Mutational analysis of a minibinder against Leptospira elongation factor Ts

The target is elongation factor Ts, the nucleotide exchange factor for EF-Tu, from Leptospira borgpetersenii serovar Hardjo-bovis. Its binding site spans helices, strands and loops, and combines methionine, alanine and aromatic side chains with polar and charged groups.

Target sequence: MAAVTTDLIRELRERTSAGMMDCKKALEENNADIEKAITWLREKGIAKAAKKAGRETKEGRIVSYIHGNGKIGVLLELNSETDFVSKNEEFEALGKEICMQIAAMNPLYLNEESIPAADLEREKGIMKSQLEAEGKKAEQIEKILPGKIKKYVSEVCLVNQAFFKDDSKTIDDLVKEAIAKFGENITIAHFVRFQVGGL

Starting sequence of the 81-residue helical binder: GLKKLQRELLKILKTQKDKKKYHNFLKASGISEDVMTFNKAIFYLDLVEAGEANEEDEKLAEKYFKKLIPILKRAQKKMAQ

Predicted complex (target, then binder):
């Protein structure tokens, strides 16, 4: 049984922004292994967010970001259950971070469900053609294709993108962390990205 | 320093058309990490050029410019063939 030290608790707090007692519990539950404690805390936050998922989000805030060169602009609708949360400064800060993600990583869709069926089938066809050009047989392609689709989704769907400031979490994880923090459902409803010259 | 790295980067990415050309080439190569490095580097380049980079932004700009330059040089060689 490894001892949970104050230094370990401090390190976990700095890396996760979780509360002191939660960090202590996470280390105690994971034999003072800080990496396992981080995973444990993330899974606990996901479970809390799952209990809130599906609740209607009738309140919200429009958040904007004009990128420093003036050539990229983003508008985001970020919704919550109450205006107590949507008016909170930390909620607005979350929205700004998501706007910066959209500016930096240019997602085409909100989530996998938002991908038009025709667009997805076109991308699958391109993937199949590339694999055939590599000499892959049909049964190999069938086994490889799901992974390539998952990767495509992680690149073009906002909620599946790795957060550009911390690639250990996705945008979905960032939202779930906020749901756990605020205690209500939070959803990304819509976004638009404009770029001068269509980049 | 940052100014030197910025100058070296801009010798390769002289125009918006260059940025699009290299971005598309990197996307076609299938190396996700290279595309991510490109996106992050360009994000910070935009801030530096606008005079809006704070001290933390400049540190990250330097980091991603260092990573992107060799990626672009390799891409440049492949495009010339």
């Amino acid at each position: 049984m490894a001892a949970v030290t104050t230094d370990l608790i401090r390190e976990l707090r700095e890396r996760t922004s979780a509360g002191m007692m939660d960090c202590k519990k996470a280390l105690e539950e994971n034999n003072a292994d800080i990496e396992k404690a981080i995973t444990w805390l993330r899974e606990k936050g996901i479970a809390k967010a799952a209990k809130k998922a599906g609740r209607e989000t009738k309140e919200g805030r429009i958040v904007s970001y004009i990128h420093g060169n003036g050539k990229i602009g983003v508008l985001l609708e970020l919704n919550s259950e109450t205006d107590f949360v949507s008016k909170n400064e930390e909620f607005e800060a979350l929205g700004k971070e998501i706007c910066m993600q959209i500016a930096a990583m240019n997602p085409l869709y909100l989530n996998e469900e938002s991908i038009p069926a025709a667009d997805l089938e076109r991308e699958k066809g391109i993937m199949k053609s590339q694999l055939e050009a590599e000499g892959k047989k049909a049964e190999q392609i069938e086994k490889i294709l799901p992974g390539k689709i998952k990767k495509y989704v992680s690149e073009v769907c906002l909620v599946n993108q790795a957060f550009f400031k911390d690639d250990s979490k996705t945008i979905d994880d960032l939202v779930k962390e906020a749901i756990a923090k605020f205690g209500e459902n939070i959803t990304i409803a819509h976004f638009v990205r404009f770029q001068v010259g269509g980049l | 320093g940052l100014k030197k790295l910025q100058r070296e980067l801009l010798k390769i990415l002289k125009t918006q058309k260059d940025k699009k050309k290299y971005h598309n080439f990197l996307k076609a190569s299938g190396i996700s990490e290279d595309v991510m490095t490109f996106n992050k580097a360009i994000f910070y380049l935009d801030l530096v050029e606008a005079g809006e980079a704070n001290e933390e932004d400049e540190k990250l700009a330097e980091k991603y410019f260092k990573k992107l330059i060799p990626i672009l040089k390799r891409a440049q060689k492949k495009m010339a063939q």

All structures and changes in binding described here come from computation, not measurement.

(1) Engineered into the starting sequence, the Met36 to Tyr mutation preserves predicted binding. On binder helix 3, tyrosine keeps the methionine's contact with target Met105 and adds packing and a hydrogen bond with target Glu155. Changes elsewhere, including lost contact between binder Lys40 and target Met105, may offset this. The starting design remains the parent sequence, the best so far and the basis for further mutation.

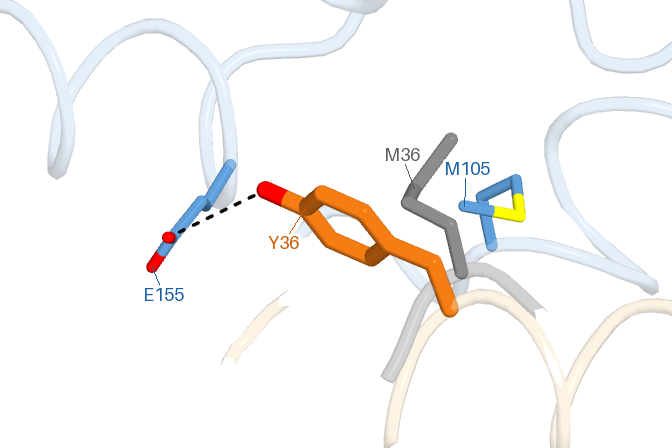
Met36 to Tyr beside target Met105 and Glu155, with the old side chain gray, the new one orange and target residues blue. The close-ups each come from a single predicted structure, whose polar contacts are dashed; the text counts only contacts that most of the models share.

(2) In this candidate, Asp46 to Glu and Ala50 to Asp render the binder stickier in the model. Glu46 keeps the hydrogen bond to target His67 but gives up target Asn69. Where Ala50 only rests against target Gly68, Asp50 hydrogen-bonds to the backbone of Gly68 and Asn69. A carboxylate suits exposed loop amides, although the two contributions cannot be separated here. Both mutations enter the parent sequence.

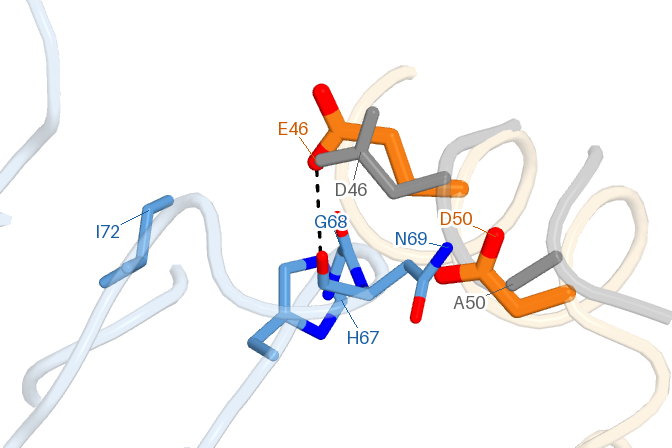
Asp46 to Glu and Ala50 to Asp, with target His67, Gly68, Asn69 and Ile72.

(3) With the parent sequence as the baseline, Phe43 to Leu plus Glu46 to His sharply lowers predicted affinity. In the parent, Phe43 lies against target Tyr65, His67, Met100, Ala104 and Phe164, and Glu46 bonds to His67. The candidate cannot be placed reliably on the target and is discarded. Loss of the ring, the carboxylate or both may be responsible.

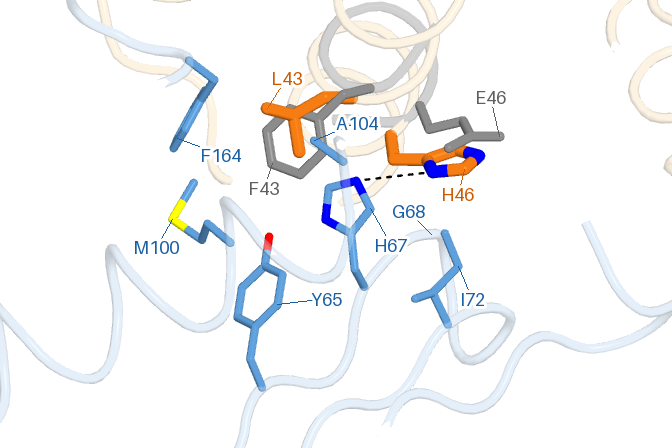
Phe43 to Leu and Glu46 to His, with target residues including Tyr65, His67, Met100 and Phe164.

(4) Computed binding strength for the Met36 to Lys, Phe43 to Ser variant is far lower than for the parent sequence. No dependable binding mode emerges. Lysine brings a charge where methionine meets target Met105, and serine is probably too small and polar to replace the Phe43 ring. Neither mutation is kept.

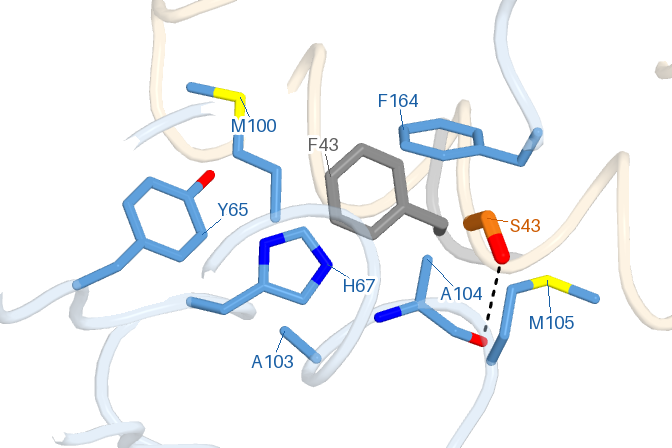
Phe43 to Ser, with target residues including Tyr65, His67, Met100, Ala104 and Phe164.

(5) Introduced into the parent sequence, Gln16 to Lys leaves predicted binding about the same. This helix 2 glutamine has no persistent target contact, whereas lysine approaches the like charge of target Lys71. A new salt bridge from binder Glu33 to target Lys151 may balance that repulsion and the contacts lost by binder Leu47 and Asp50. The parent stands.

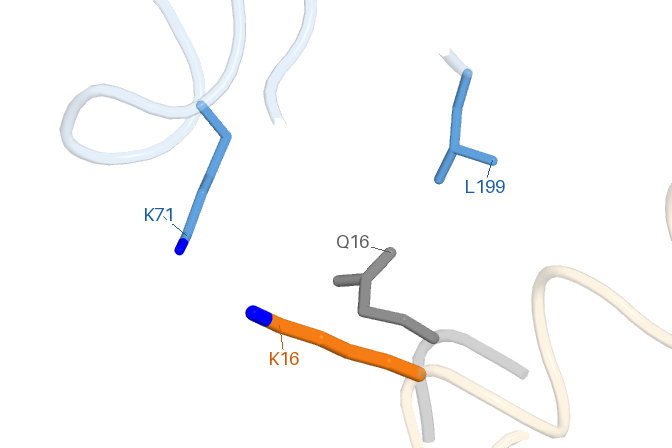
Gln16 to Lys, with target Lys71 and Leu199.

(6) Together, Ser32 to Trp and Asp57 to Gln make the modelled binder much less sticky. In the parent, Ser32 hydrogen-bonds to target Lys151, while Asp57 only grazes target Lys165. Crowding by tryptophan is a plausible cause, but the candidate's placement is uncertain and neither mutation is tested alone. Both are dropped.

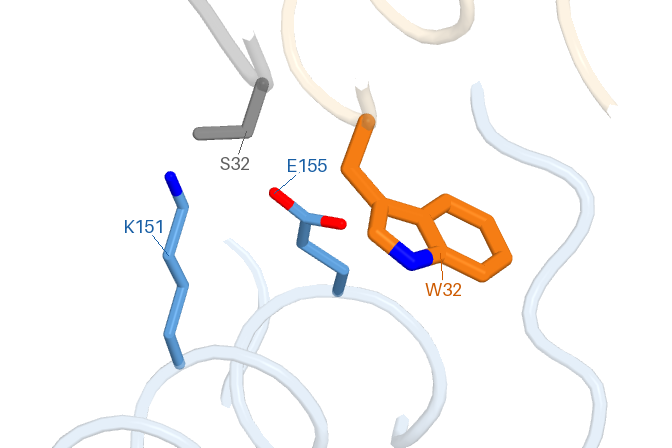
Ser32 to Trp, with target Lys151 and Glu155.

(7) Relative to the parent sequence, Lys40 to Leu with Tyr44 to Val greatly lowers expected affinity. Position 40 retains target Phe164 but loses Met105, and Val44 lacks the tyrosine's contact with Phe164. Binder Ser32 also loses its hydrogen bond to target Lys151. Reduced aromatic packing or a poorly fitting branched leucine could explain the result, and the pair is rejected.

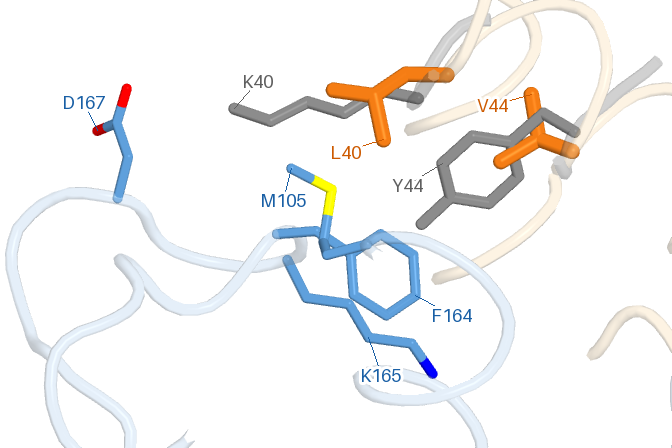
Lys40 to Leu and Tyr44 to Val, with target Met105, Phe164, Lys165 and Asp167.

(8) Predicted binding strength for the Lys40 to Ala, Arg74 to Lys variant is higher than for the parent sequence. Alanine only brushes target Met105 and Phe164, against which Lys40 packs, and position 74 has no stable target contact in either form. Elsewhere, binder Ser32 meets target Glu155, the binder's Phe43 backbone bonds to target His67, and binder Tyr64 bonds to the target's Phe164 backbone. A smaller residue 40 may let the helices settle better. Both mutations are retained.

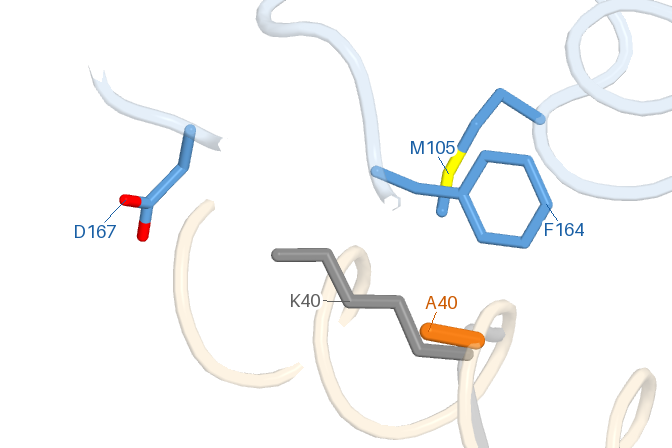
Lys40 to Ala, with target Met105, Phe164 and Asp167.

(9) Built into the parent sequence, Met36 to Phe and Leu47 to Lys slightly tighten predicted binding. Phe36 extends the contact with target Met105 to Ala162, Phe164 and Asp167. Lys47 exchanges leucine's packing against target His67 for glancing contact with Tyr65, His67 and Met100. The broader aromatic surface may supply the gain, although it is not isolated. Both are carried forward.

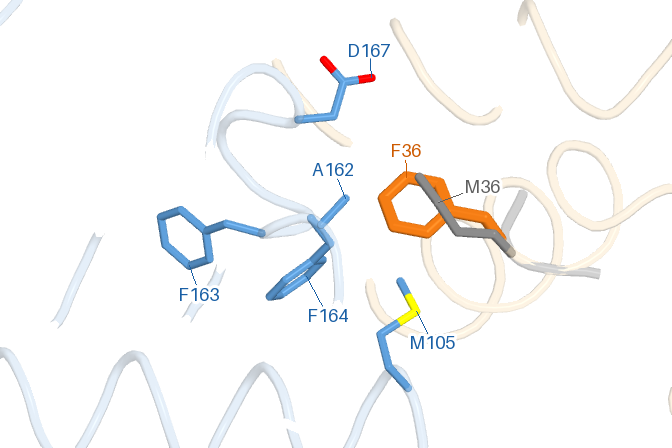
Met36 to Phe, with target Met105, Ala162, Phe163, Phe164 and Asp167.

(10) Here, Lys47 to Leu and Asp50 to Ala render the binder far less sticky in the prediction. The candidate finds no reliable position on the target. Lys47 makes only marginal contact in the parent, whereas Asp50 bonds to the backbone of target Asn69, which alanine's side chain cannot do. That loss is the likelier cause, and neither reversion is adopted.

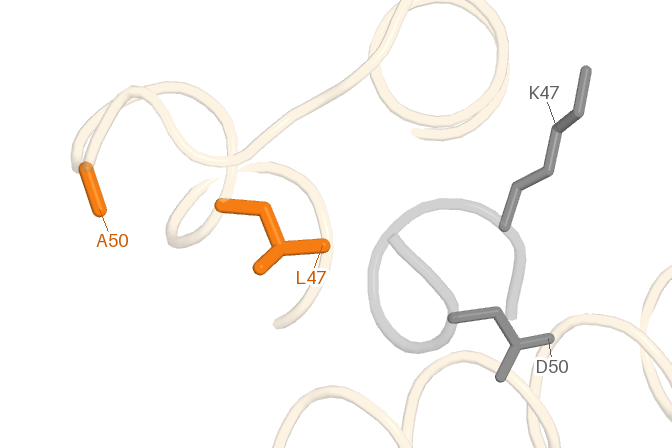
Lys47 to Leu and Asp50 to Ala, with the old binder overlaid on the new pose and no target residue near enough to draw.

(11) Against the parent sequence, Gln16 to Asp with Lys47 to Tyr keeps computed affinity at baseline. Position 16 remains without lasting contact, while Tyr47 turns light contact with target Tyr65 and Met100 into fuller packing. Binder Asp57 also gains a salt bridge to target Lys165. The contacts do not explain the lack of benefit, and the parent is unchanged.

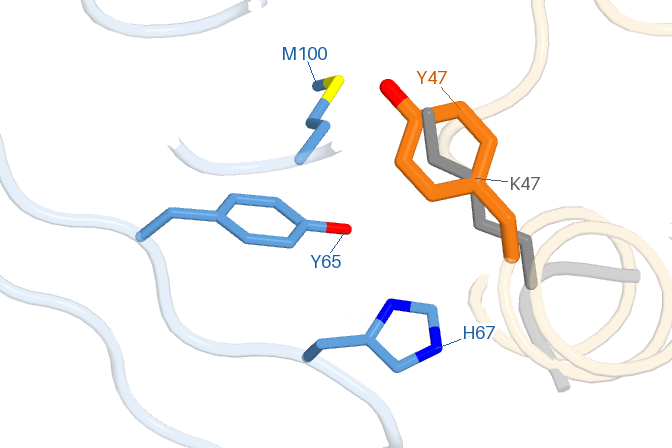
Lys47 to Tyr, with target Tyr65, His67 and Met100.

(12) Modelled binding strength for the Leu10 to Lys, Asp34 to Phe variant seems level with the parent sequence. Neither position, on helices 1 and 3 respectively, engages the target consistently before or after mutation, which probably explains the tolerance. The mutations are set aside.

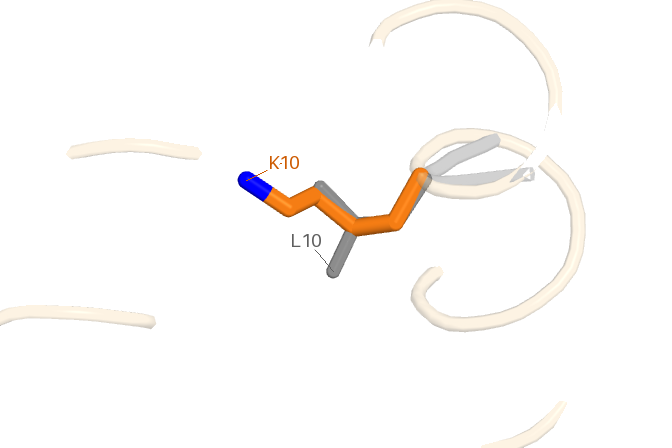
Leu10 to Lys, with no target residue near enough to draw.

(13) Engineered into the parent sequence, Lys20 to Tyr slightly tightens predicted binding. In this parent the helix 2 lysine has no persistent target contact, and tyrosine merely skims target Gln195, so the contacts offer little explanation. Tyr20 joins the parent sequence.

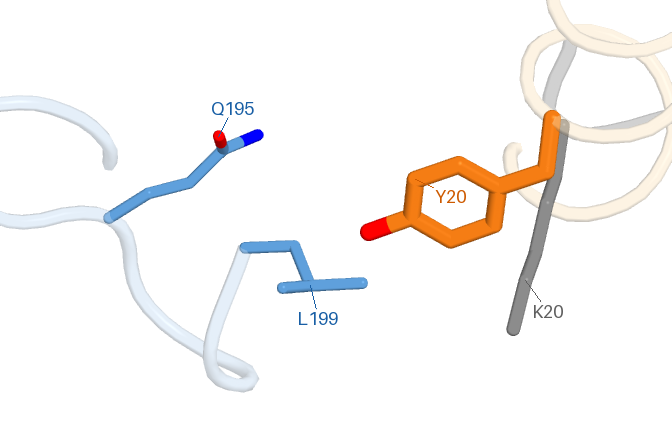
Lys20 to Tyr, with target Gln195 and Leu199.

(14) On its own, Lys47 to Leu makes the modelled binder no more or less sticky. Leucine replaces the lysine's glancing contacts with packing against target His67. This tolerance points to removal of Asp50 as the main liability in candidate 10, although the two parents differ at position 20. Lys47 stays.

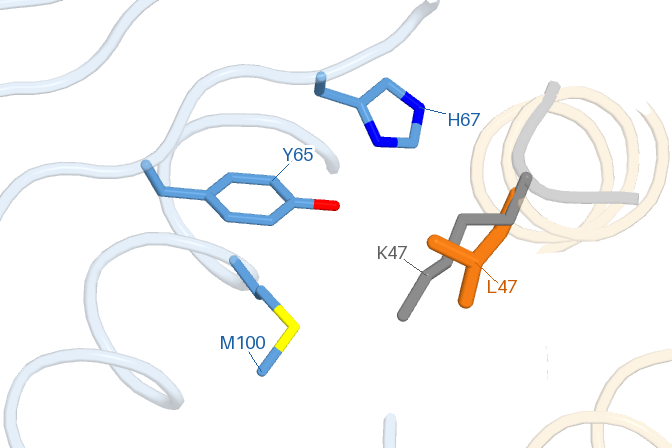
Lys47 to Leu, with target Tyr65, His67 and Met100.

Candidate 13 is the best overall and is predicted to bind far better than the starting design, with a confidently modelled interface. It carries Lys20 to Tyr, Met36 to Phe, Lys40 to Ala, Asp46 to Glu, Leu47 to Lys, Ala50 to Asp and Arg74 to Lys.

Final sequence: GLKKLQRELLKILKTQKDKYKYHNFLKASGISEDVFTFNAAIFYLEKVEDGEANEEDEKLAEKYFKKLIPILKKAQKKMAQ

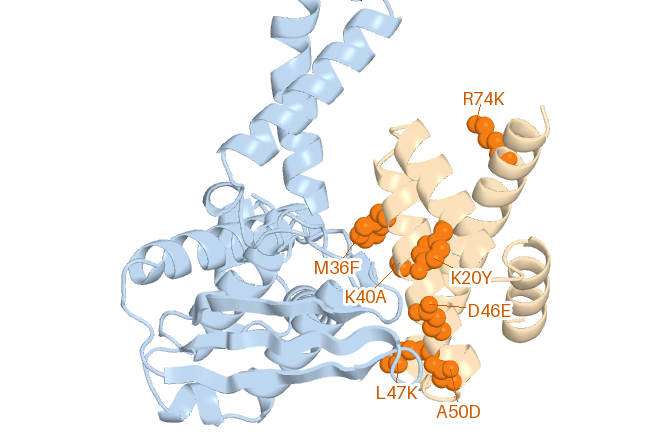
The final complex, with the target pale blue, the binder pale orange and side chains that differ from the start as orange spheres.

The predictions favor an interface carried by binder helix 3, with an aromatic center: Phe43 against target Tyr65, His67, Met100, Ala104 and Phe164, Phe36 over Met105 and Phe164, and Tyr44 beside Phe164. Among these rings, a small residue appears to suit position 40. At one end, the favored designs present acidic side chains, Glu46 to target His67 and especially Asp50 to the target's Asn69 backbone. At the other, a small polar Ser32 sits by target Lys151 and Glu155. Helix 4 adds a hydrogen bond from Tyr64 to the target's Phe164 backbone, while binder positions 16 and 47 tolerate varied side chains. The predictions disfavor shrinking Phe43 or Tyr44, removing the carboxylate at 46 or 50, and placing tryptophan at 32, lysine at 36 or leucine at 40, although each of these warnings rests on paired mutations.